# A nanobody for a DUF724 domain-containing protein 3-like from Ziziphus jujuba

How does one small protein hold a surface that is greasy in one place, aromatic in another and positively charged in a third? That is the problem here. The site offers arginines that could pair with acids, a histidine that can hydrogen-bond or be packed against, exposed aromatic rings, and a nonpolar patch near the start of the chain. A binder has to answer all of these at once.

The target is a DUF724 domain-containing protein 3-like from Ziziphus jujuba, and the binder is a nanobody, a single antibody domain that reaches out with three loops, CDR1 to CDR3. All structures and binding outcomes here are computed, and only experiments could confirm them.

Target sequence: MANRVRPVVEICKKEEGSQEIYYQLGSILDAISNGNSNGQQYCKVEYRVRNADNTTSMVTEVVAASDIRPQPEPPATAEFSVSQKVNVYKNGGWRVGNVTAKVDQLNYIVRFLGSGNEEMFLRHSLRLHQDWVNGNWI

Starting nanobody: QVQLVESGGGLVQPGGSLRLSCAASRSIFNFYIVGWYRQAPGKERESVASHAWKEGPLYADSVKGRFTISRDNAKNTVYLQMNSLKPEDTAVYYCTTLDLVLDELSWGQGTQVTVSS

Predicted starting complex, target first:
């Protein structure tokens, strides 16, 4: 927090042609008053993306305010169960998947919804999946 | 990238103790995850301990009850207290940190721990 100019938020993103939703960490730069005639609220955001060469770049984008949510603070969870829906931190954002195995106290295998690929992750890179609906966590 | 420097390794007899330190080149306040990995000769690197902001520590089964990870934000240092050491704990130990906001994963150069009589 001391090294940040603005609070961290999550931007809900969806890849075209896949059913994958993910939560990109970023910051709000500006609130934009209605930029078109339909009354929609928009924000200018910035976030980091990981490039193919494994470097990162800052990206600026205008998104609907409804796609922005605060960072969740999920309840403490001692362990996750097989099949449980989780988010996994990867490449600057929280990806949606399901636990397919608990390897040990530190490591879980997660299957991503979009790709169906399985990878092993640290328990601390997992969090409970939550939805932000009408200003409330569900 | 933050620079991580491990120290505190060395030779110790079975049943002994060591405390590893990992000094960071800048504030560790923003690190979401800090952790320790180890790699014994001829083996794959394995996770040993992990500590996350607001979630506390977790340990590999082989070290649980004997090792304790902690951090001291005022000193920008991560620790691994290792008690009741066994020959199978012999390895190079690596400190790691993850800053979620910067998407930055960092590794130290490692420190050797040798447990033998």
């Amino acid at each position: 927090m001391a090294n940040r100019v603005r609070p961290v938020v999550e931007i809900c993103k969806k890849e075209e042609g896949s059913q994958e939703i993910y939560y990109q960490l970023g910051s709000i730069l500006d609130a934009i008053s209605n930029g078109n005639s339909n009354g929609q609220q928009y924000c200018k955001v910035e976030y980091r993306v990981r490039n193919a060469d494994n470097t990162t770049s800052m990206v600026t984008e205008v998104v609907a305010a409804s796609d922005i949510r605060p960072q969740p603070e999920p309840p403490a969870t001692a362990e996750f169960s097989v099949s449980q829906k989780v988010n996994v931190y990867k490449n600057g954002g929280w990806r949606v998947g399901n636990v397919t195995a608990k390897v040990d106290q530190l490591n879980y295998i997660v299957r991503f919804l979009g790709s169906g690929n399985e990878e092993m992750f640290l328990r601390h890179s997992l969090r409970l999946h939550q939805d932000w609906v009408n200003g409330n966590w569900i | 990238q933050v620079q991580l420097v491990e120290s505190g390794g060395g030779l110790v007899q079975p049943g002994g103790s060591l405390r590893l330190s990992c000094a960071a080149s800048r504030s560790i306040f923003n690190f979401y995850i800090v952790g320790w990995y180890r790699q014994a000769p001829g083996k794959e690197r394995e996770s040993v301990a992990s500590h996350a902001w607001k979630e506390g520590p977790l340990y590999a089964d082989s070290v649980k009850g004997r090792f304790t990870i902690s951090r001291d934000n005022a000193k920008n240092t991560v620790y691994l207290q290792m008690n009741s050491l066994k020959p199978e704990d012999t390895a190079v130990y690596y400190c790691t940190t993850l800053d979620l906001v910067l998407d930055e994963l960092s590794w130290g150069q490692g420190t050797q721990v040798t447990v033998s009589s």

Residues are numbered sequentially along each chain. At the start, the binder's CDR2 gathers around the target's R123 and H124: E55 forms a salt bridge with R123, while S50 hydrogen-bonds to H124. In CDR3, L98 and L100 pack on the target's Y89, and D103 forms a salt bridge with R50. Each step below changes the best design so far, called the parent.

## Y59L + L100A + L102K

What happens if CDR2 gives up a tyrosine at 59, while CDR3 takes a smaller residue at 100 and a lysine at 102? Predicted affinity is far lower, so the starting design remains the parent. A100 still packs on the target's Y89, but the backbone hydrogen bond from position 100 to Y89 is gone. K102 leaves R48 and packs on R50, and L98 loses Y89. A likely contributor is charge: lysine brings a positive group to a region already holding two arginines. The three replacements cannot be separated.

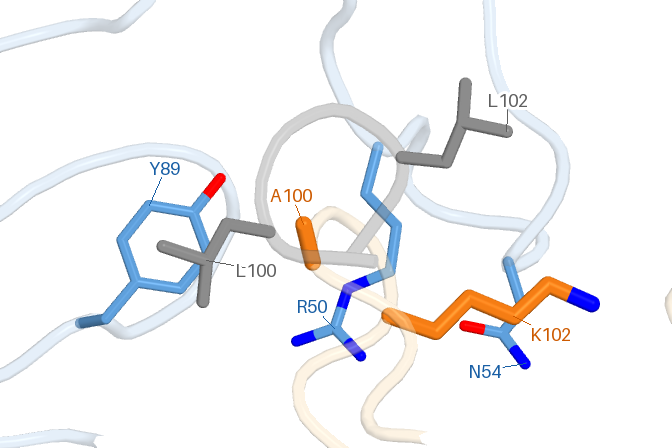
Close-up of L100A and L102K, with the old binder laid onto the new pose: old side chains gray, new ones orange, and the target's R50, N54 and Y89 blue. Throughout, dashed lines are the polar contacts of just the one model drawn; only those that persist from model to model count as bonds in the text.

## Y32L + P57S + L102S

Suppose position 102 becomes a small polar serine, alongside Y32L in CDR1 and P57S in CDR2. Does that suit the site better? It comes out far behind the parent in the prediction and is dropped. L102 packs on the target's R48; S102 no longer does, though its backbone hydrogen-bonds to R50. Y32's slight contact with W94 and H124 also disappears. Serine's shorter side chain may simply offer R48 too little, but the other two replacements share the blame.

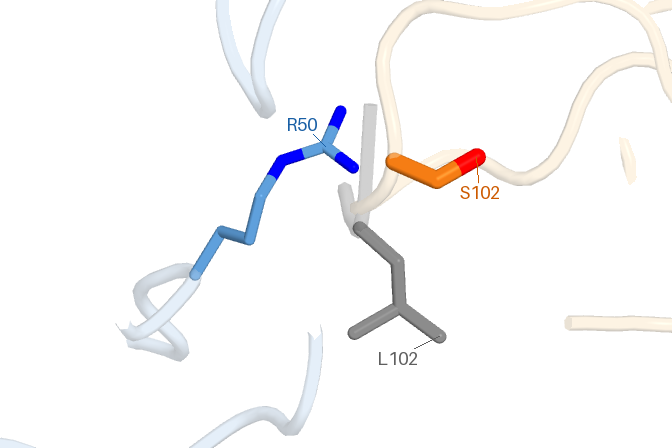
Close-up of L102S, with the old binder laid onto the new pose and the target's R50 shown.

## Y59W + L102E

Now let position 102 carry a negative charge, and let Y59 become a tryptophan. Better or worse? This pair ranks better in predicted affinity and becomes the new parent. E102 keeps the packing on the target's R48 and adds a salt bridge to it, a natural match of opposite charges. W59 touches Q105 and L106 only lightly, just as Y59 does. F31 in CDR1, itself unchanged, now packs on V8, L25 and Q71. The new salt bridge is the clearest gain, though the step does not test E102 alone.

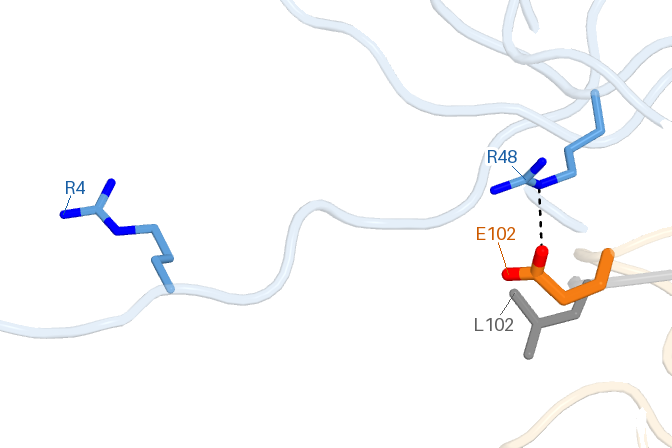
Close-up of L102E with the target's R4 and R48.

## D103Y

Next door sits D103, also in CDR3. Could a large aromatic ring do its job? Predicted affinity is far lower, and the parent stands. In the parent, D103 forms a salt bridge with the target's R50, and its side chain hydrogen-bonds to Y89 and to the backbone of G92. For Y103 the model finds no dependable placement, so its contacts cannot be read. Tyrosine has no negative charge to offer R50, which probably matters.

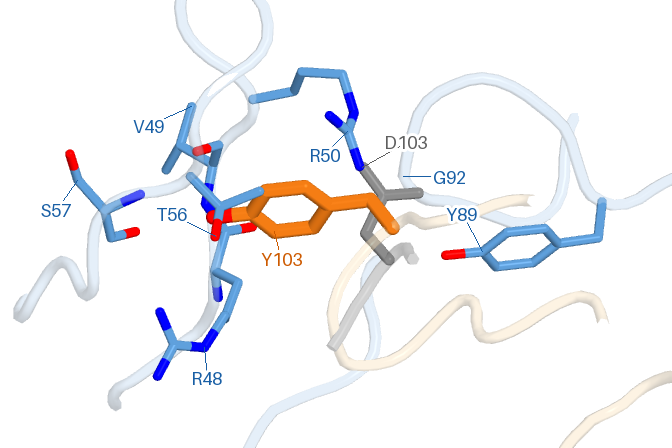
Close-up of D103Y, laid onto the earlier design's pose, with the target's R48, V49, R50, T56, S57, Y89 and G92.

## S50Y + G56S

Can CDR2 carry more bulk where it meets the target's H124? With tyrosine at 50 and serine at 56, the design ranks far worse in the prediction, and the parent is kept. S50 hydrogen-bonds to H124, and G56 does so through its backbone. The variant's pose is too uncertain to show what replaces them. Tyrosine is much larger than serine, so crowding at 50 is a reasonable suspicion, but G56S is not tested separately.

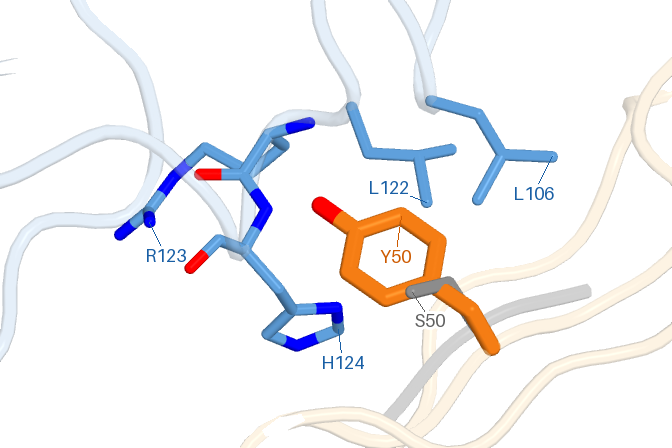
Close-up of S50Y, laid onto the earlier design's pose, with the target's L106, L122, R123 and H124.

## L58E + L100F + E102L

What if an acid appears at 58 in CDR2, while CDR3 gains a phenylalanine at 100 and returns to leucine at 102? The combination falls far behind in predicted affinity and is not carried forward. The parent's L58 packs on the target's R123 and H124, L100 packs on Y89 and W94, and E102 pairs with R48. None of the new side chains is placed reliably. Losing the charge at 102 should cost something, yet leucine was there at the start, so that alone hardly explains so large a drop.

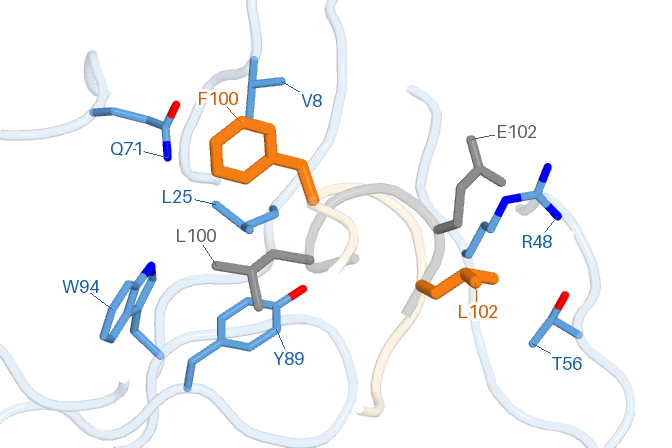
Close-up of L100F and E102L with the target's V8, L25, R48, T56, Q71, Y89 and W94.

## A52N + K54H + E55N

Would three adjustments along CDR2 improve its grip? Predicted affinity drops far below the parent's, and all three are discarded. A52 packs on the target's H124, K54 packs on P74, and E55 both packs on H124 and forms a salt bridge with R123. The model gives no trustworthy position for their replacements. Asparagine at 55 is neutral, so it cannot keep the salt bridge, a plausible part of the loss. How much belongs to 52 or 54 stays open.

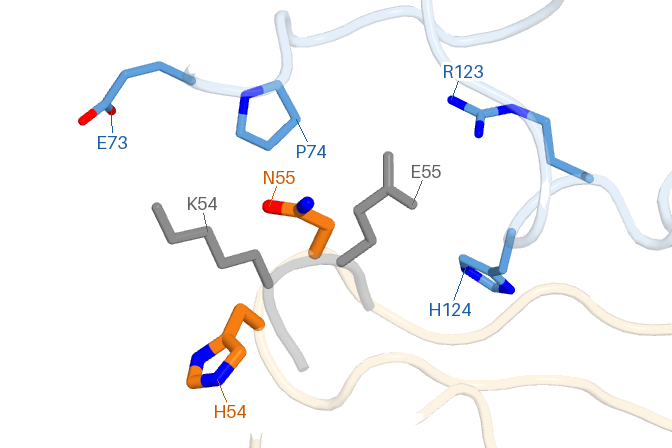
Close-up of K54H and E55N, laid onto the earlier design's pose, with the target's E73, P74, R123 and H124.

## F31M + S50I + L58R

Here methionine replaces F31 in CDR1, and CDR2 takes isoleucine at 50 and arginine at 58. Does the trade pay? The variant ranks far worse in the prediction, leaving the parent unchanged. F31 packs on the target's V8, L25 and Q71, S50 hydrogen-bonds to H124, and L58 packs on R123 and H124. The new arrangement is unresolved. Isoleucine is bulkier than serine and its side chain cannot hydrogen-bond, which may hurt at 50; the other two replacements remain possible causes.

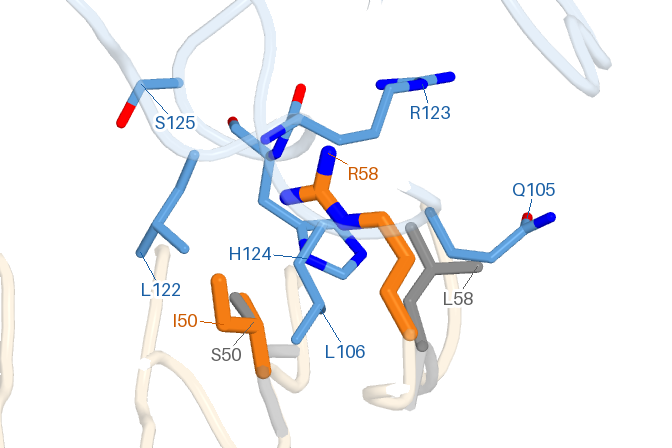
Close-up of L58R and S50I, laid onto the earlier design's pose, with the target's Q105, L106, L122, R123, H124 and S125.

## D103F

Is a plain aromatic ring, without tyrosine's hydroxyl, any easier to accept at 103? It comes out far behind the parent in the prediction. Again D103's salt bridge with the target's R50 and its hydrogen bonds to Y89 and G92 are at stake, and again no reliable pose shows what F103 does. Phenylalanine is neutral and nonpolar, so it cannot supply the missing charge.

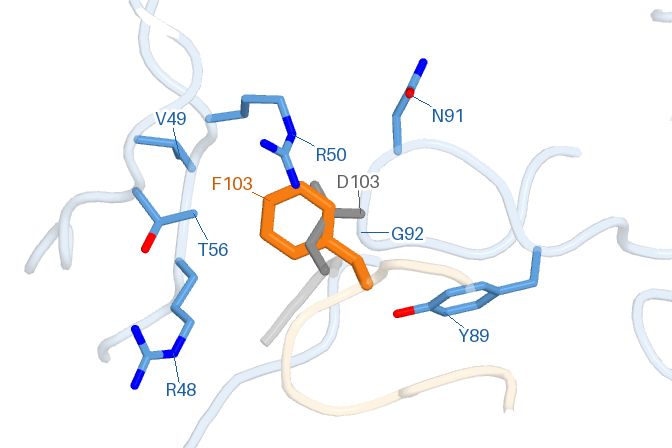
Close-up of D103F with the target's R48, V49, R50, T56, Y89, N91 and G92.

## S50R + G56F

Back in CDR2, what do a long arginine at 50 and a phenylalanine at 56 do? Predicted affinity is far lower, and the parent keeps its place. Both positions hydrogen-bond to the target's H124 in the parent, S50 by its side chain and G56 by its backbone. The variant's contacts cannot be made out with confidence. Both newcomers are far larger than what they replace, so lack of room is the simplest inference, without saying which one matters more.

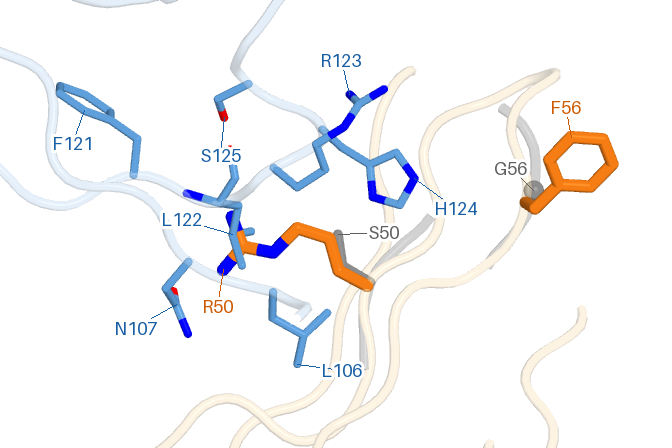
Close-up of S50R and G56F, laid onto the earlier design's pose, with the target's L106, N107, F121, L122, R123, H124 and S125.

## D103Q

Perhaps 103 needs only a polar side chain that can hydrogen-bond. Is glutamine enough? The prediction puts this single replacement far behind the parent. Glutamine can hydrogen-bond, but it is neutral, whereas D103 forms a salt bridge with the target's R50. The absence of that charge fits the fall, although Q103's own position is uncertain.

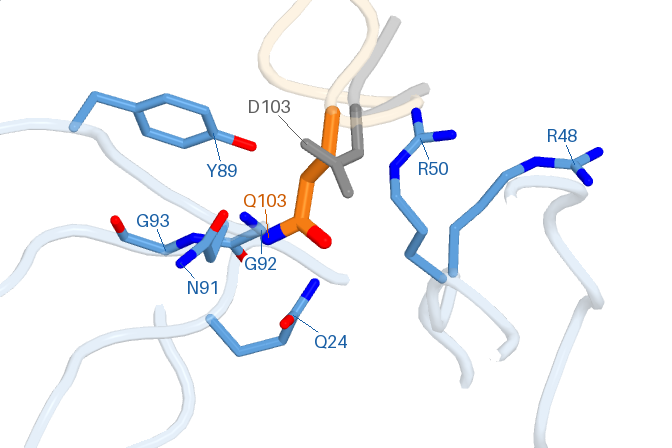
Close-up of D103Q, laid onto the earlier design's pose, with the target's Q24, R48, R50, Y89, N91, G92 and G93.

## S50M + D103T

What if both regions change at once, with methionine at 50 and a small polar threonine at 103? This pair ranks far worse in predicted affinity, so neither is retained. S50's hydrogen bond to the target's H124 and D103's salt bridge with R50 are both put at risk, and the model cannot settle the new side chains. Threonine, like the other residues tried at 103, lacks the negative charge. Methionine may add to the damage.

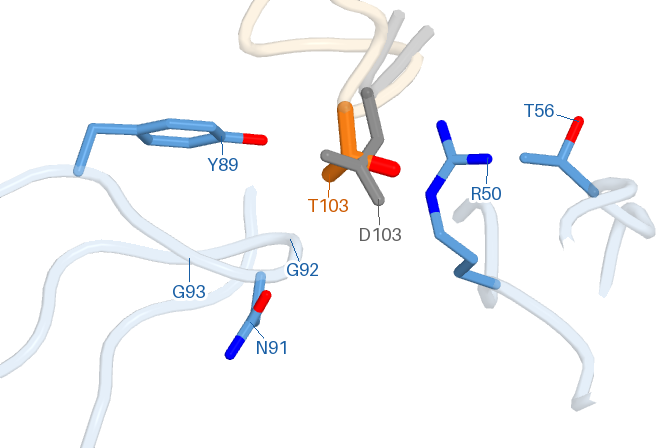
Close-up of D103T, laid onto the earlier design's pose, with the target's R50, T56, Y89, N91, G92 and G93.

## A52F + L100N

Can CDR2 fit a phenylalanine at 52 while CDR3 takes asparagine at 100? The answer is a far lower predicted affinity, and the parent survives. A52 packs on the target's H124. L100 packs on Y89 and W94, and its backbone hydrogen-bonds to Y89. No dependable new contacts emerge. Phenylalanine is much larger than alanine and may not fit at 52, but the step cannot separate that from the change at 100.

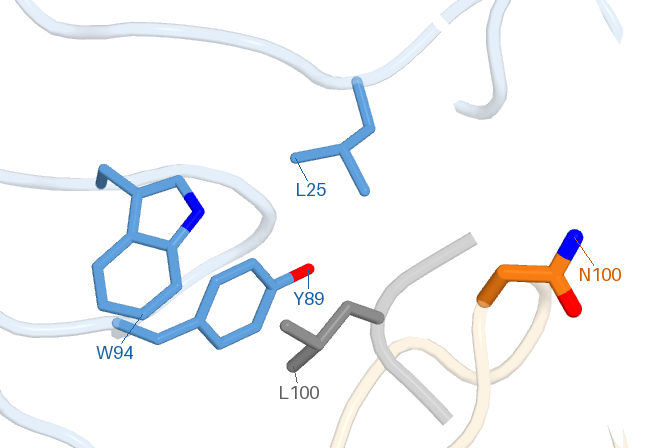
Close-up of L100N, laid onto the earlier design's pose, with the target's L25, Y89 and W94.

## F31L + D103T

Does threonine at 103 fare differently when its partner is a leucine at 31 in CDR1? No: the design again lands far behind in the prediction. F31 packs on the target's V8, L25 and Q71, and D103 holds R50, Y89 and G92. Their replacements have no clear placement. The lost charge at 103 is again a likely cause, which leaves F31L without a fair test.

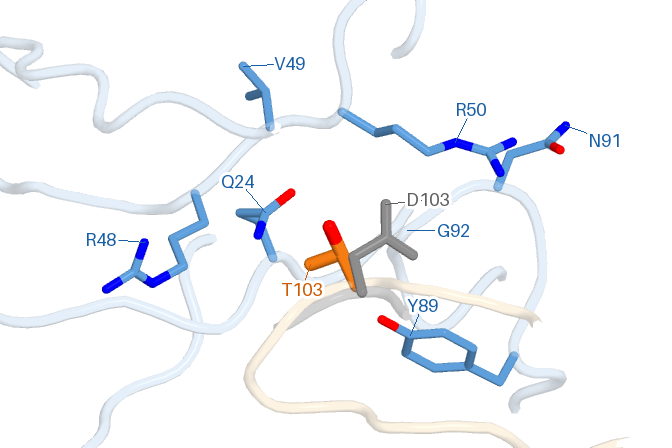
Close-up of D103T with the target's Q24, R48, V49, R50, Y89, N91 and G92.

## K54P + L58I + L100I

Two leucines become isoleucines, at 58 and 100, and K54 becomes proline. Is so modest a change in greasiness tolerated? The trio ranks far worse in predicted affinity, and the parent remains. K54 packs on the target's P74, L58 on R123 and H124, and L100 on Y89 and W94. Isoleucine is as nonpolar as leucine and about the same size, so the known contacts do not explain the size of this loss, and the new pose is too uncertain to help.

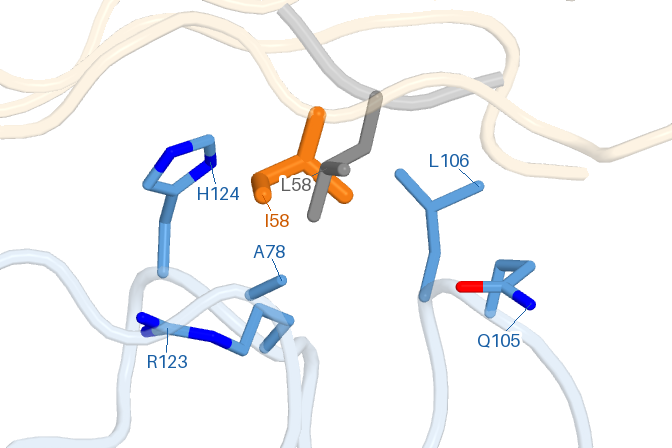
Close-up of L58I with the target's A78, Q105, L106, R123 and H124.

## F31W + L98W + V101L

Now CDR1 gains a tryptophan at 31, and CDR3 gains another at 98 plus a leucine at 101. Too much bulk, or welcome surface? The design comes out ahead in the prediction and becomes the parent. W98 keeps the target's Y89 and adds S125; L101 extends from V8 to L25 and G26. W31, however, keeps only V8, losing L25 and Q71, and D103 loses its hydrogen bond to Y89. Larger nonpolar side chains at 98 and 101 plausibly help, but the three arrive together.

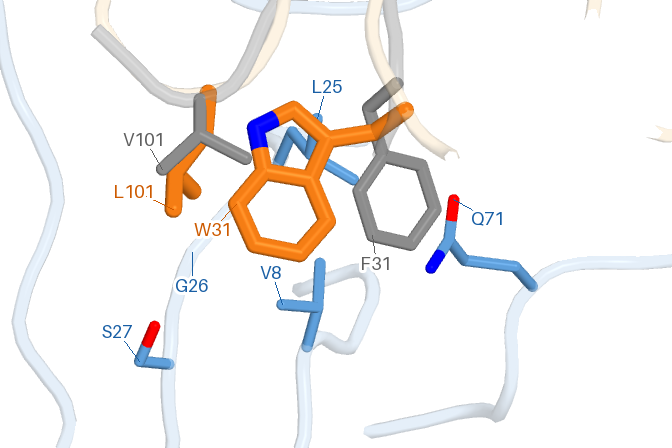
Close-up of V101L and F31W with the target's V8, L25, G26, S27 and Q71.

## I33L + S50M

With that new parent, does methionine at 50 fare any better, this time beside I33L in CDR1? Predicted affinity is far lower, and both replacements are dropped. I33 packs on the target's H124; S50 hydrogen-bonds to H124 and now packs on L122 too. The altered contacts are not confidently modelled. Methionine's greater size at 50 is a likely problem, while I33L cannot be judged on its own.

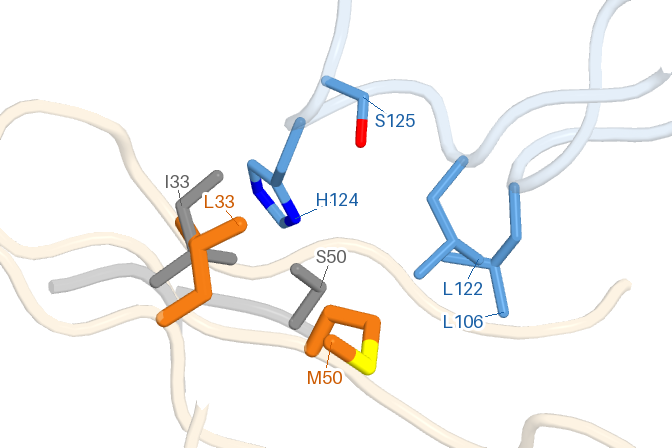
Close-up of S50M and I33L with the target's L106, L122, H124 and S125.

## W31P

Finally, does the tryptophan at 31 earn its place, or can a compact proline replace it? The proline ranks better in predicted affinity and is carried forward. W31 packs on the target's V8, whereas P31 packs on L25 and Q71. Nearby, F29 now packs on A2 and R4, and I33 reaches S125. Proline is smaller, which may leave neighbouring residues more room. As the only replacement in this step, it accounts for the gain.

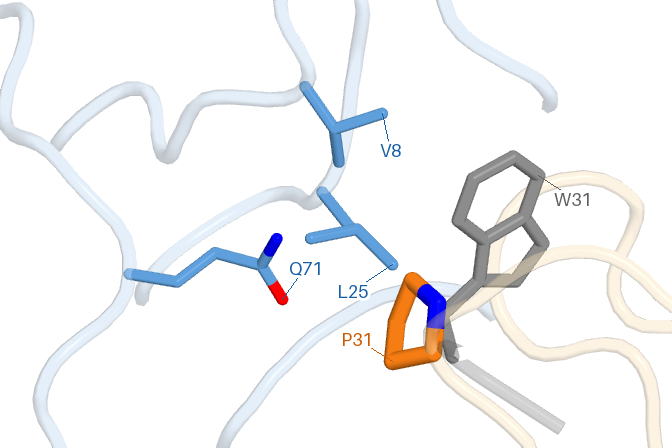
Close-up of W31P with the target's V8, L25 and Q71.

## The design that leads

The last parent is the overall best, with a predicted affinity far higher than the starting design's. It differs from the start by F31P, Y59W, L98W, V101L and L102E.

Final nanobody: QVQLVESGGGLVQPGGSLRLSCAASRSIFNPYIVGWYRQAPGKERESVASHAWKEGPLWADSVKGRFTISRDNAKNTVYLQMNSLKPEDTAVYYCTTWDLLEDELSWGQGTQVTVSS

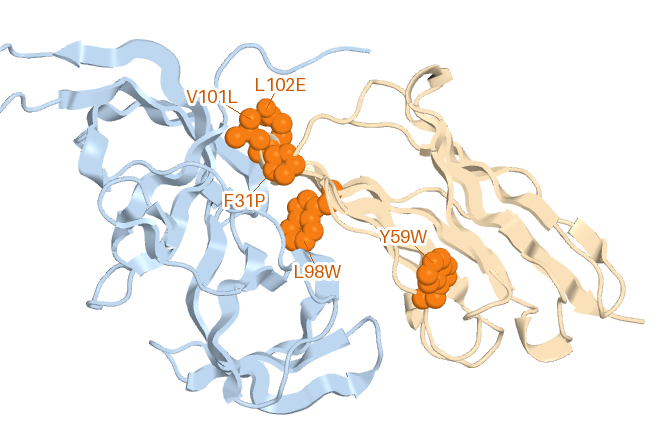
The whole final complex, with the target pale blue, the binder pale orange, and the side chains that differ from the start as orange spheres.

## What this target wants from a binder

Which positions carry the interface? The predictions speak most clearly at 103. They favor aspartate, facing the target's R50: tyrosine, phenylalanine and glutamine each fail there alone, and threonine fails in company. Next to it, glutamate at 102 suits R48. Lysine, serine and a return to leucine all appear in losing combinations, so the case for glutamate is good but not isolated.

Around H124, the predictions favor a small serine at 50. Every larger residue tried there loses, though always with a partner. Keeping glycine at 56, alanine at 52 and glutamate at 55, where it pairs with R123, is also the safer course, on thinner evidence. So is keeping K54, which in the final model forms a salt bridge with E73.

For the nonpolar and aromatic surface, leucine at 58 and 100 is favored, although no replacement there is tested alone. Tryptophan at 98, against Y89, and leucine at 101, against V8, L25 and G26, belong to a winning set whose members are not separated. At 31, proline is favored over tryptophan by a direct comparison. The benefit of tryptophan at 59 and the tolerance of position 33 remain unresolved.

What should a designer avoid? Above all, removing the negative charge at 103; then, more tentatively, adding bulk at 50 or positive charge at 102. The predictions favor acids facing the arginines, small residues close to H124, and nonpolar side chains over the greasy patch.